# Editing a nanobody against a putative restriction endonuclease

The target was a bacterial putative restriction endonuclease domain-containing protein.

Target sequence: MMVANPTRHYTLEEYFELERRDEERYEYWNGEVFCMSGVSPEHDQIESNLNFHLRNKLAGRNCRVFLANMRIKVPSAPPYRYADLSALCGEARFEKIGGVDALTNPSLIIEVLSESTEAYDRGDKFTHYKSVPTFSEYLLIAQHRPHVTQFVKQDEGSWLQHEFNDLNAALNLVSLGCELTMTEVYQNITFDENAPPYNLRPSS

Starting nanobody, numbered sequentially along the chain: EVQLVESGGGLVQAGGSLRLSCAASGSIASADIVGWYRQAPGKQRVVVASINNNGLTAYSNSVKGRFTISRDNAKNTVYLQMNSLKPEDTAVYYCWLDFSNYEFYWGQGTQVTVSS

Modelled complex:
Amino acid sequence: MMVANPTRHYTLEEYFELERRDEERYEYWNGEVFCMSGVSPEHDQIESNLNFHLRNKLAGRNCRVFLANMRIKVPSAPPYRYADLSALCGEARFEKIGGVDALTNPSLIIEVLSESTEAYDRGDKFTHYKSVPTFSEYLLIAQHRPHVTQFVKQDEGSWLQHEFNDLNAALNLVSLGCELTMTEVYQNITFDENAPPYNLRPSS
Amino acid sequence: EVQLVESGGGLVQAGGSLRLSCAASGSIASADIVGWYRQAPGKQRVVVASINNNGLTAYSNSVKGRFTISRDNAKNTVYLQMNSLKPEDTAVYYCWLDFSNYEFYWGQGTQVTVSS
Repeated sequence: MMVANPTRHYTLEEYFELERRDEERYEYWNGEVFCMSGVSPEHDQIESNLNFHLRNKLAGRNCRVFLANMRIKVPSAPPYRYADLSALCGEARFEKIGGVDALTNPSLIIEVLSESTEAYDRGDKFTHYKSVPTFSEYLLIAQHRPHVTQFVKQDEGSWLQHEFNDLNAALNLVSLGCELTMTEVYQNITFDENAPPYNLRPSS
Repeated sequence: EVQLVESGGGLVQAGGSLRLSCAASGSIASADIVGWYRQAPGKQRVVVASINNNGLTAYSNSVKGRFTISRDNAKNTVYLQMNSLKPEDTAVYYCWLDFSNYEFYWGQGTQVTVSS
């Protein structure tokens, strides 16, 4: 069957060669390769805020924060995935996959949502991250309204969801043992004052 | 390896001001985050103020509005201006650097004592 304008099918070795030679980041799924596009100024500012505030809170503790170029080994979606941020307390462990390092033991993963990725980040990507043995906390951060969704793994393998929509609210990051405020997440972010109000029920 | 030496501590009356300095033996320009902790007697160290290489700052709620952090990369020095000091600010103040490669450096500390 001929598909109009199809992407070519990649072997895993062809994917690794692309990743070794190209400055762009790619993800692999069932022979398909997906380019990780550039980010908006708001996305970039949120990532910078997270890196700064989390590393500040974790200073002097045996904890690590990794940024968007760190590969995460995701057993159910080989070879690996890219998150906007990942973190853990304890010894960071790595595995060579296709000649590059991939983090194997994050406890916290954070994705900053875009229109093109939100359904994937909320759905299949989250499901794949659950195959990471240490993964216990997931944040989804909206760019254009003060809104954060937090998922925390429970003893029986279920996940508890919290939502935060007030700039005065604070999140307890269970996996890291620290507090992150909505003002910190959104530092130097300007929201459109003419947008309709976003009035979610407080998660406290 | 980077060595950090804090100075500017001392005894001051409540309401007074001090300026702490932290001199680094090497370049701080590649330190992503620089900051100050304090540790009061019998308490854990807590972060007081920090600043990144883009000028983003963070302050603990107890010092916000009274303390100002700054960095001078040309002089390899981090400063903490402490105004409106309270007895609760009495602690050993430590400078720290956090390099992007996760190398952390801590100073020996300088004592600040605020008398009532």

Every complex described here was modeled, and every binding outcome was a prediction rather than a measurement.

## CDR2 and CDR3 around target Phe52, Arg55 and Arg64

Round 1 changed the binder's asparagine 54 to aspartate and tyrosine 102 to threonine. Predicted binding was about the same, so the starting design remained the parent sequence, the best so far and the basis for further edits. Position 54 had no steady target contact in either form. Tyr102 had rested against target Arg55 and Arg64 and hydrogen-bonded to the Val65 backbone, whereas threonine only grazed Arg64. Binder Phe99 lost its backbone bond to Arg55, but binder Asn101 took over the Arg64 and Val65 contacts, perhaps compensating.

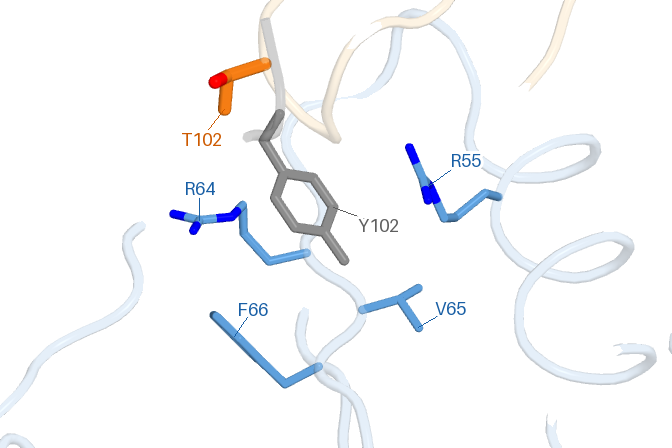
Tyrosine 102 to threonine, with the old side chain gray, the new one orange, and target Arg55, Arg64 and Val65 blue. Only one of the repeated predictions is pictured each time, with dashes for its possible hydrogen bonds; the discussion ignores those that don't recur across predictions.

Round 2 combined serine 50 to phenylalanine, aspartate 98 to phenylalanine and tyrosine 102 to valine. The variant was a far poorer predicted binder and was dropped. In the parent sequence, Ser50 hydrogen-bonded to target Asn56, and Asp98 formed a salt bridge with target Arg55. Phenylalanine could supply neither interaction, although without a reliable pose no single edit could be blamed.

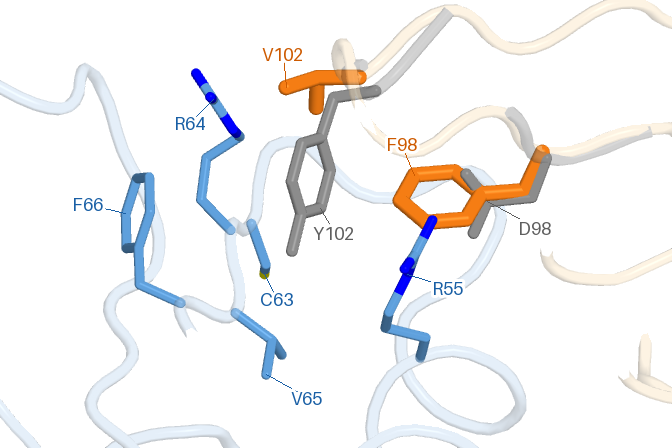
Tyrosine 102 to valine and aspartate 98 to phenylalanine, overlaid on the earlier pose near target Arg55, Arg64 and Val65.

In round 3, aspartate 98 to arginine and tyrosine 102 to phenylalanine were predicted to diminish binding sharply. The model could not place this variant with confidence. A positive charge facing target Arg55, where a salt bridge had been, was a plausible cause, though the edits were not separated.

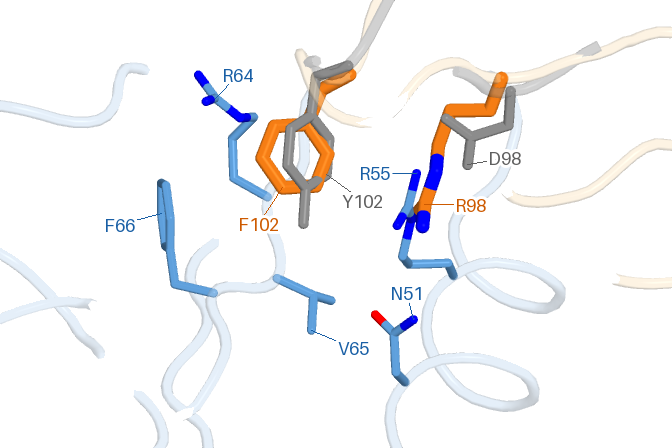
Tyrosine 102 to phenylalanine and aspartate 98 to arginine, overlaid on the earlier pose near target Arg55 and Arg64.

Round 4 paired leucine 56 to arginine with tyrosine 102 to threonine. By the model, this design was much less likely to bind, and its pose was uncertain. Since Thr102 had been tolerated in round 1, suspicion fell on the arginine, which put a long, charged side chain where leucine had lain against target Phe52 and Gln187.

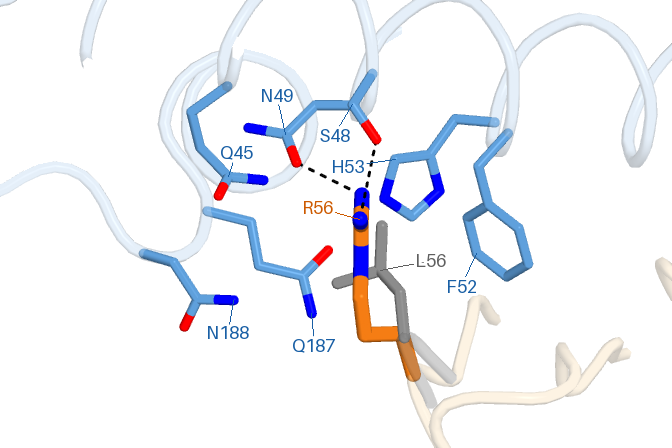
Leucine 56 to arginine, with target Asn49, Phe52 and Gln187.

Round 5 tried tyrosine 102 to aspartate alone. Predicted binding hardly moved, and the edit was not kept. Aspartate gave up tyrosine's contacts with target Arg55 and Val65 but stayed against Arg64 and formed a salt bridge with it, apparently an even trade.

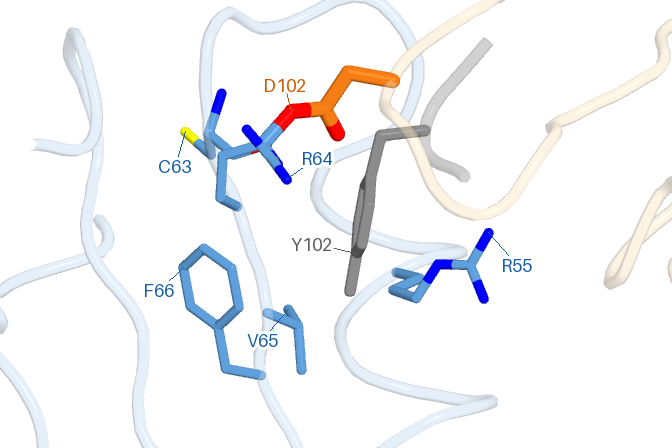
Tyrosine 102 to aspartate, with target Arg55, Arg64 and Val65.

## Target Phe52 and the loop at Ala59 and Gly60

Round 6 changed alanine 58 to serine, phenylalanine 99 to isoleucine and phenylalanine 104 to tryptophan. The result was a comparable predicted binder, so the parent sequence stood. Serine touched target Phe52 as alanine had. Ile99 lost the backbone hydrogen bond to target Arg55, while Trp104 exchanged a faint contact with target Ala59 for faint ones with Gly60, Arg61 and Cys63.

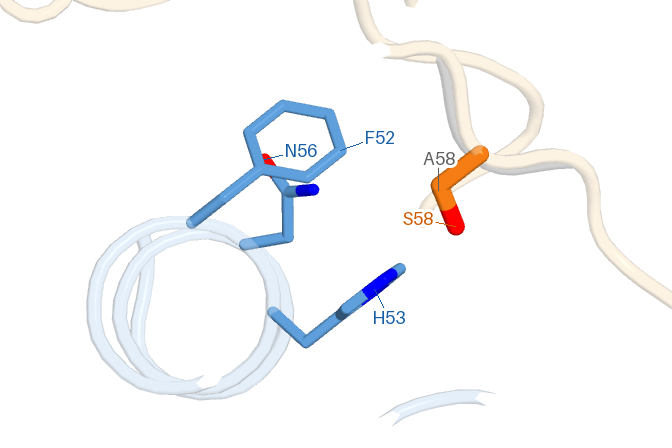
Alanine 58 to serine, with target Phe52, His53 and Asn56.

Round 7 brought isoleucine 33 to threonine, tyrosine 102 to phenylalanine and phenylalanine 104 to leucine. This variant was predicted to bind far more weakly, and no dependable pose emerged. Ile33, in CDR1, had nestled against target Phe52 and Arg55. A smaller, more polar threonine may have covered them poorly, but the other edits could also have contributed.

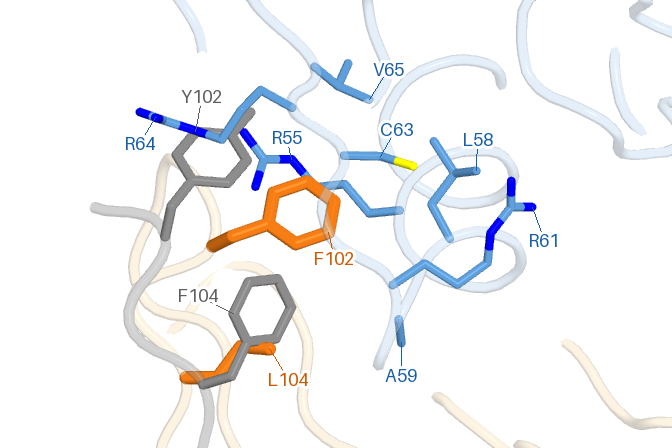
Tyrosine 102 to phenylalanine and phenylalanine 104 to leucine, with target Arg55, Ala59 and Arg64.

Round 8 made one edit, phenylalanine 104 to glutamate. It was predicted to boost binding and entered the parent sequence. Where the CDR3 phenylalanine had only brushed target Ala59, glutamate hydrogen-bonded to the backbone of target Gly60. The binder's framework residue Tyr37 also gained a bond to the target's Asn56 backbone and contact with Ala59, while binder Asp32 settled against target Arg55. This loop seemed better served by a hydrogen-bond acceptor than by a loosely placed ring.

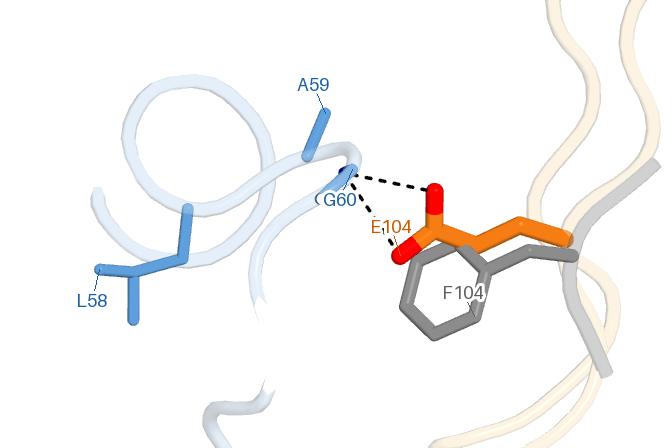
Phenylalanine 104 to glutamate, with target Leu58, Ala59 and Gly60.

## The CDRs along the target helix and Gln187

Round 9 changed serine 50 to asparagine and leucine 56 to glutamine, both in CDR2. The design was predicted to bind more tightly, and both edits were carried forward. Asn50 lay against target Phe52 and Asn56, though without serine's hydrogen bond. Gln56 preserved leucine's packing with target Phe52 and Gln187 and added hydrogen bonds to Asn49 and Gln187. Either edit, or both, could have supplied the gain.

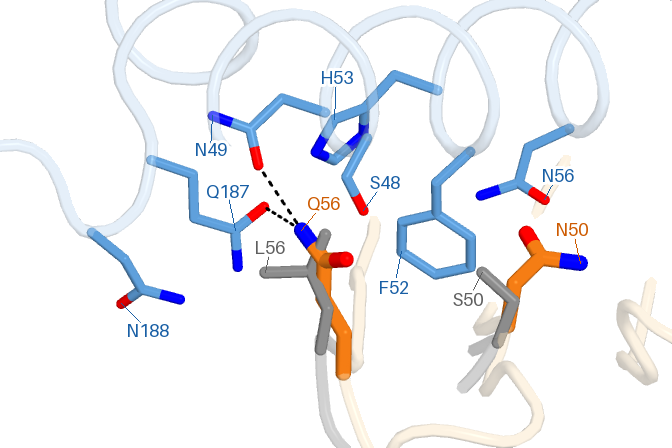
Leucine 56 to glutamine and serine 50 to asparagine, with target Asn49, Phe52, Asn56 and Gln187.

Round 10 combined isoleucine 33 to tryptophan, glutamine 56 to tyrosine and tyrosine 102 to aspartate. A much poorer predicted binder resulted, with no trustworthy pose. Asp102 had been tolerated earlier, so the likelier trouble was placing large rings at two positions already touching target Phe52.

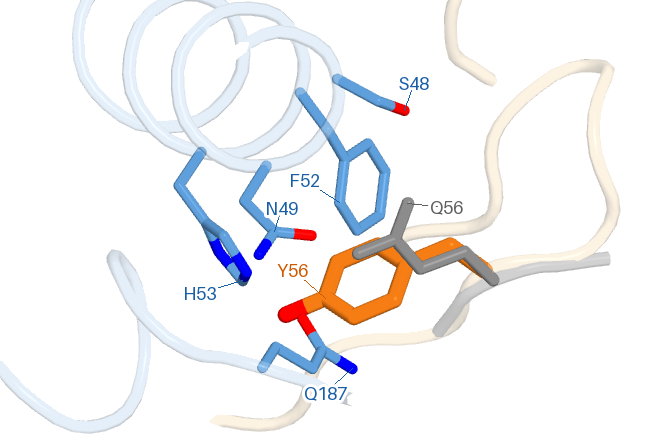
Glutamine 56 to tyrosine, overlaid on the earlier pose near target Asn49, Phe52 and Gln187.

Round 11 tested glutamine 56 to phenylalanine by itself. That edit was predicted to diminish binding greatly, and left the pose unresolved. Phenylalanine could not hydrogen-bond to target Asn49 or Gln187, but neither could the original leucine. The ring's bulk or rigid shape was therefore a better explanation than lost polarity alone.

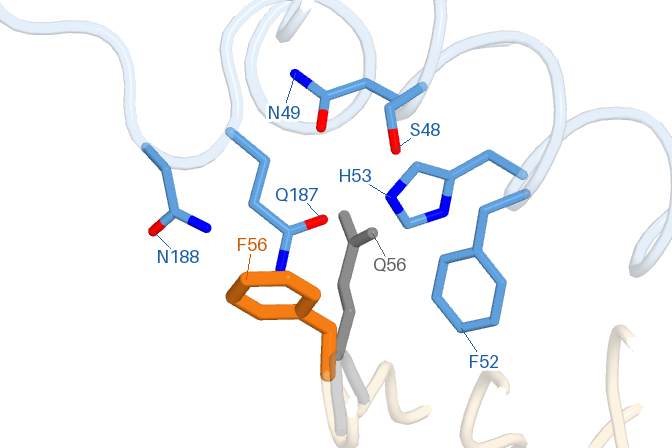
Glutamine 56 to phenylalanine, overlaid on the earlier pose near target Asn49, Phe52 and Gln187.

Round 12 changed aspartate 32 to arginine, isoleucine 33 to valine and threonine 57 to aspartate. The model judged the variant far less likely to bind and found no convincing placement. Asp32 had formed a salt bridge with target Arg55, so repulsion was a reasonable suspect. Trimming Ile33, or altering Thr57, whose backbone bonded to target Gln187, may also have mattered.

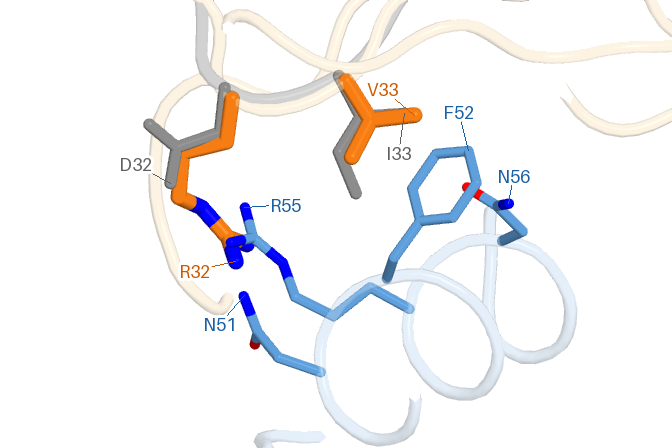
Aspartate 32 to arginine and isoleucine 33 to valine, overlaid on the earlier pose near target Phe52 and Arg55.

In round 13, asparagine 52 to isoleucine accompanied tyrosine 102 to threonine. The design was predicted to bind much more weakly. Binder Asn52 had leaned on target Phe52, and a branched isoleucine may have fitted badly there. This remained tentative, because the pose was unreliable and Thr102 had been tolerated only in an earlier parent sequence.

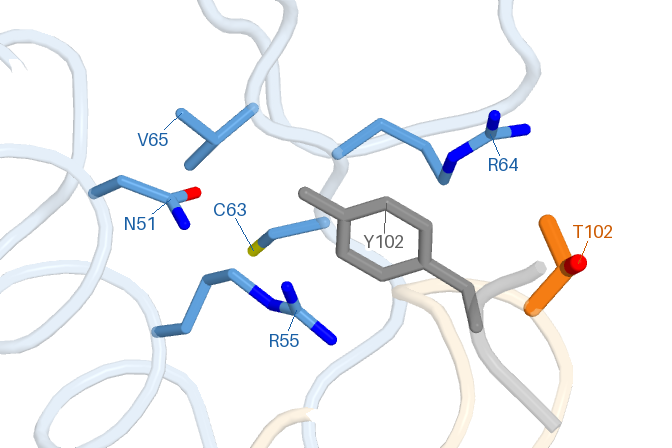
Tyrosine 102 to threonine, overlaid on the earlier pose near target Arg55, Arg64 and Val65.

## CDR2 beside target Phe52, and CDR3 beside the strand

Round 14 changed isoleucine 51 to tyrosine. Predicted binding was essentially unchanged, and the edit was set aside. Both side chains only skimmed target Phe52, which probably explained the tolerance. Nearby, binder Gln56 traded its contacts with target Gln187 for a hydrogen bond to target Ser48.

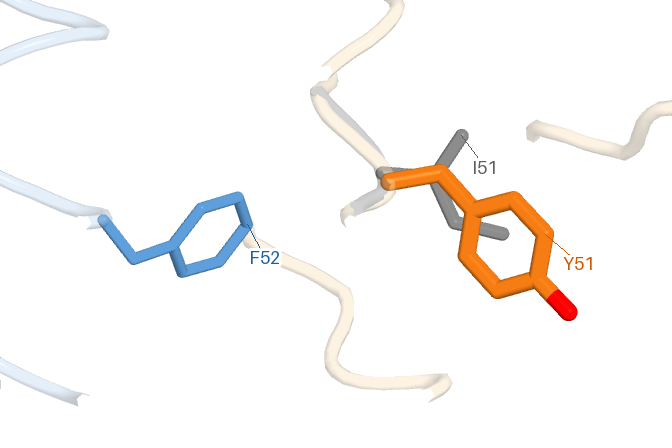
Isoleucine 51 to tyrosine, with target Phe52.

Round 15 combined asparagine 50 to serine, glutamine 56 to leucine and tyrosine 102 to glycine. By the model, the variant was about as likely to bind, and the parent sequence stayed. Ser50 and Leu56 resumed their original contacts, while glycine kept only a light touch on target Arg64. New contacts may have offset the losses: binder Asp32 bonded to target Asn51, binder Trp96 met target Asn56, and the binder's Asn101 backbone bonded to Arg64.

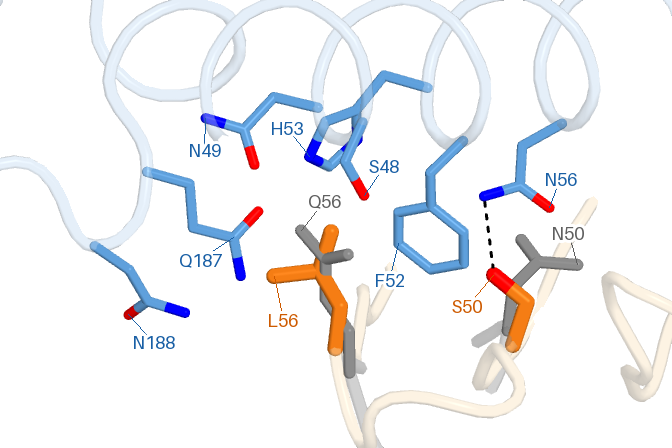
Glutamine 56 to leucine and asparagine 50 to serine, with target Phe52, Asn56 and Gln187.

Round 16 combined isoleucine 51 to tyrosine, glutamine 56 to leucine and tyrosine 102 to glutamine. This was a better predicted binder and became the parent sequence. Tyr51 still scarcely reached target Phe52, and Leu56 kept the packing but lost glutamine's hydrogen bonds. Gln102 reproduced tyrosine's contacts with target Arg55, Arg64 and Val65, including the backbone bond. The contacts did not explain the gain, and no single edit could be credited.

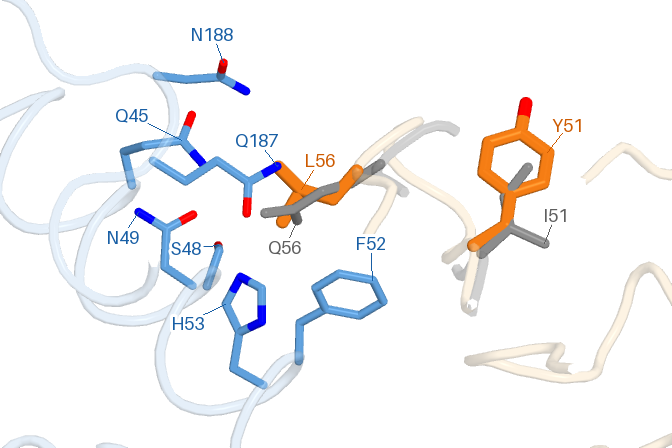
Glutamine 56 to leucine and isoleucine 51 to tyrosine, with target Asn49, Phe52 and Gln187.

Round 17 changed asparagine 50 to serine, leucine 56 to arginine and glutamine 102 to tyrosine. Together they were predicted to diminish binding severely and were discarded. Ser50 still bonded to target Asn56, Tyr102 lacked glutamine's contact with target Arg55, and Arg56 added hydrogen bonds to target Ser48 and Asn49. These contacts did not account for so large a drop. Because Ser50 and Tyr102 had served before, the cost of confining a charge beside target Phe52 was a possible cause, echoing round 4.

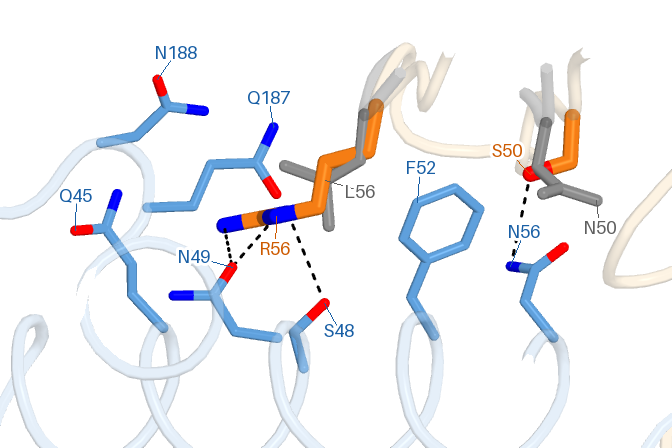
Leucine 56 to arginine and asparagine 50 to serine, with target Ser48, Asn49, Phe52 and Asn56.

## The whole interface

The best design came from round 16 and was a far better predicted binder than the start. It carried serine 50 to asparagine, isoleucine 51 to tyrosine, tyrosine 102 to glutamine and phenylalanine 104 to glutamate, and its interface was modeled with confidence.

Final sequence: EVQLVESGGGLVQAGGSLRLSCAASGSIASADIVGWYRQAPGKQRVVVANYNNNGLTAYSNSVKGRFTISRDNAKNTVYLQMNSLKPEDTAVYYCWLDFSNQEEYWGQGTQVTVSS

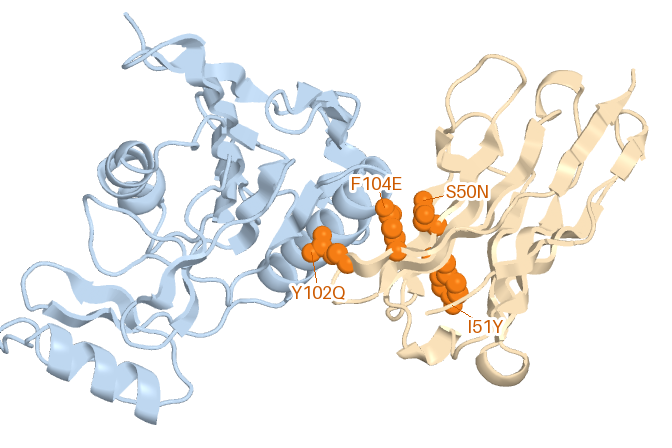
The final complex, with the target pale blue, the binder pale orange and side chains differing from the start as orange spheres.

The predictions favored a binder that surrounded target Phe52 with small or medium side chains (Ile33, Asn50, Asn52, Leu56 and Ala58) and met target Arg55 with the acidic Asp32 and Asp98. At the target's Ala59 and Gly60 loop, they favored a backbone-bonding glutamate at binder position 104, the only edit that helped on its own, alongside packing from binder Tyr37, Trp96 and Trp106. Position 102 was more forgiving, with glutamine or tyrosine able to bond to the target's Val65 backbone.

Binder position 56 suited leucine or glutamine. The predictions argued against phenylalanine there and, from combined edits only, against tyrosine or arginine. With the same caution, they discouraged resizing Ile33, putting isoleucine at binder position 52, or replacing either aspartate facing target Arg55.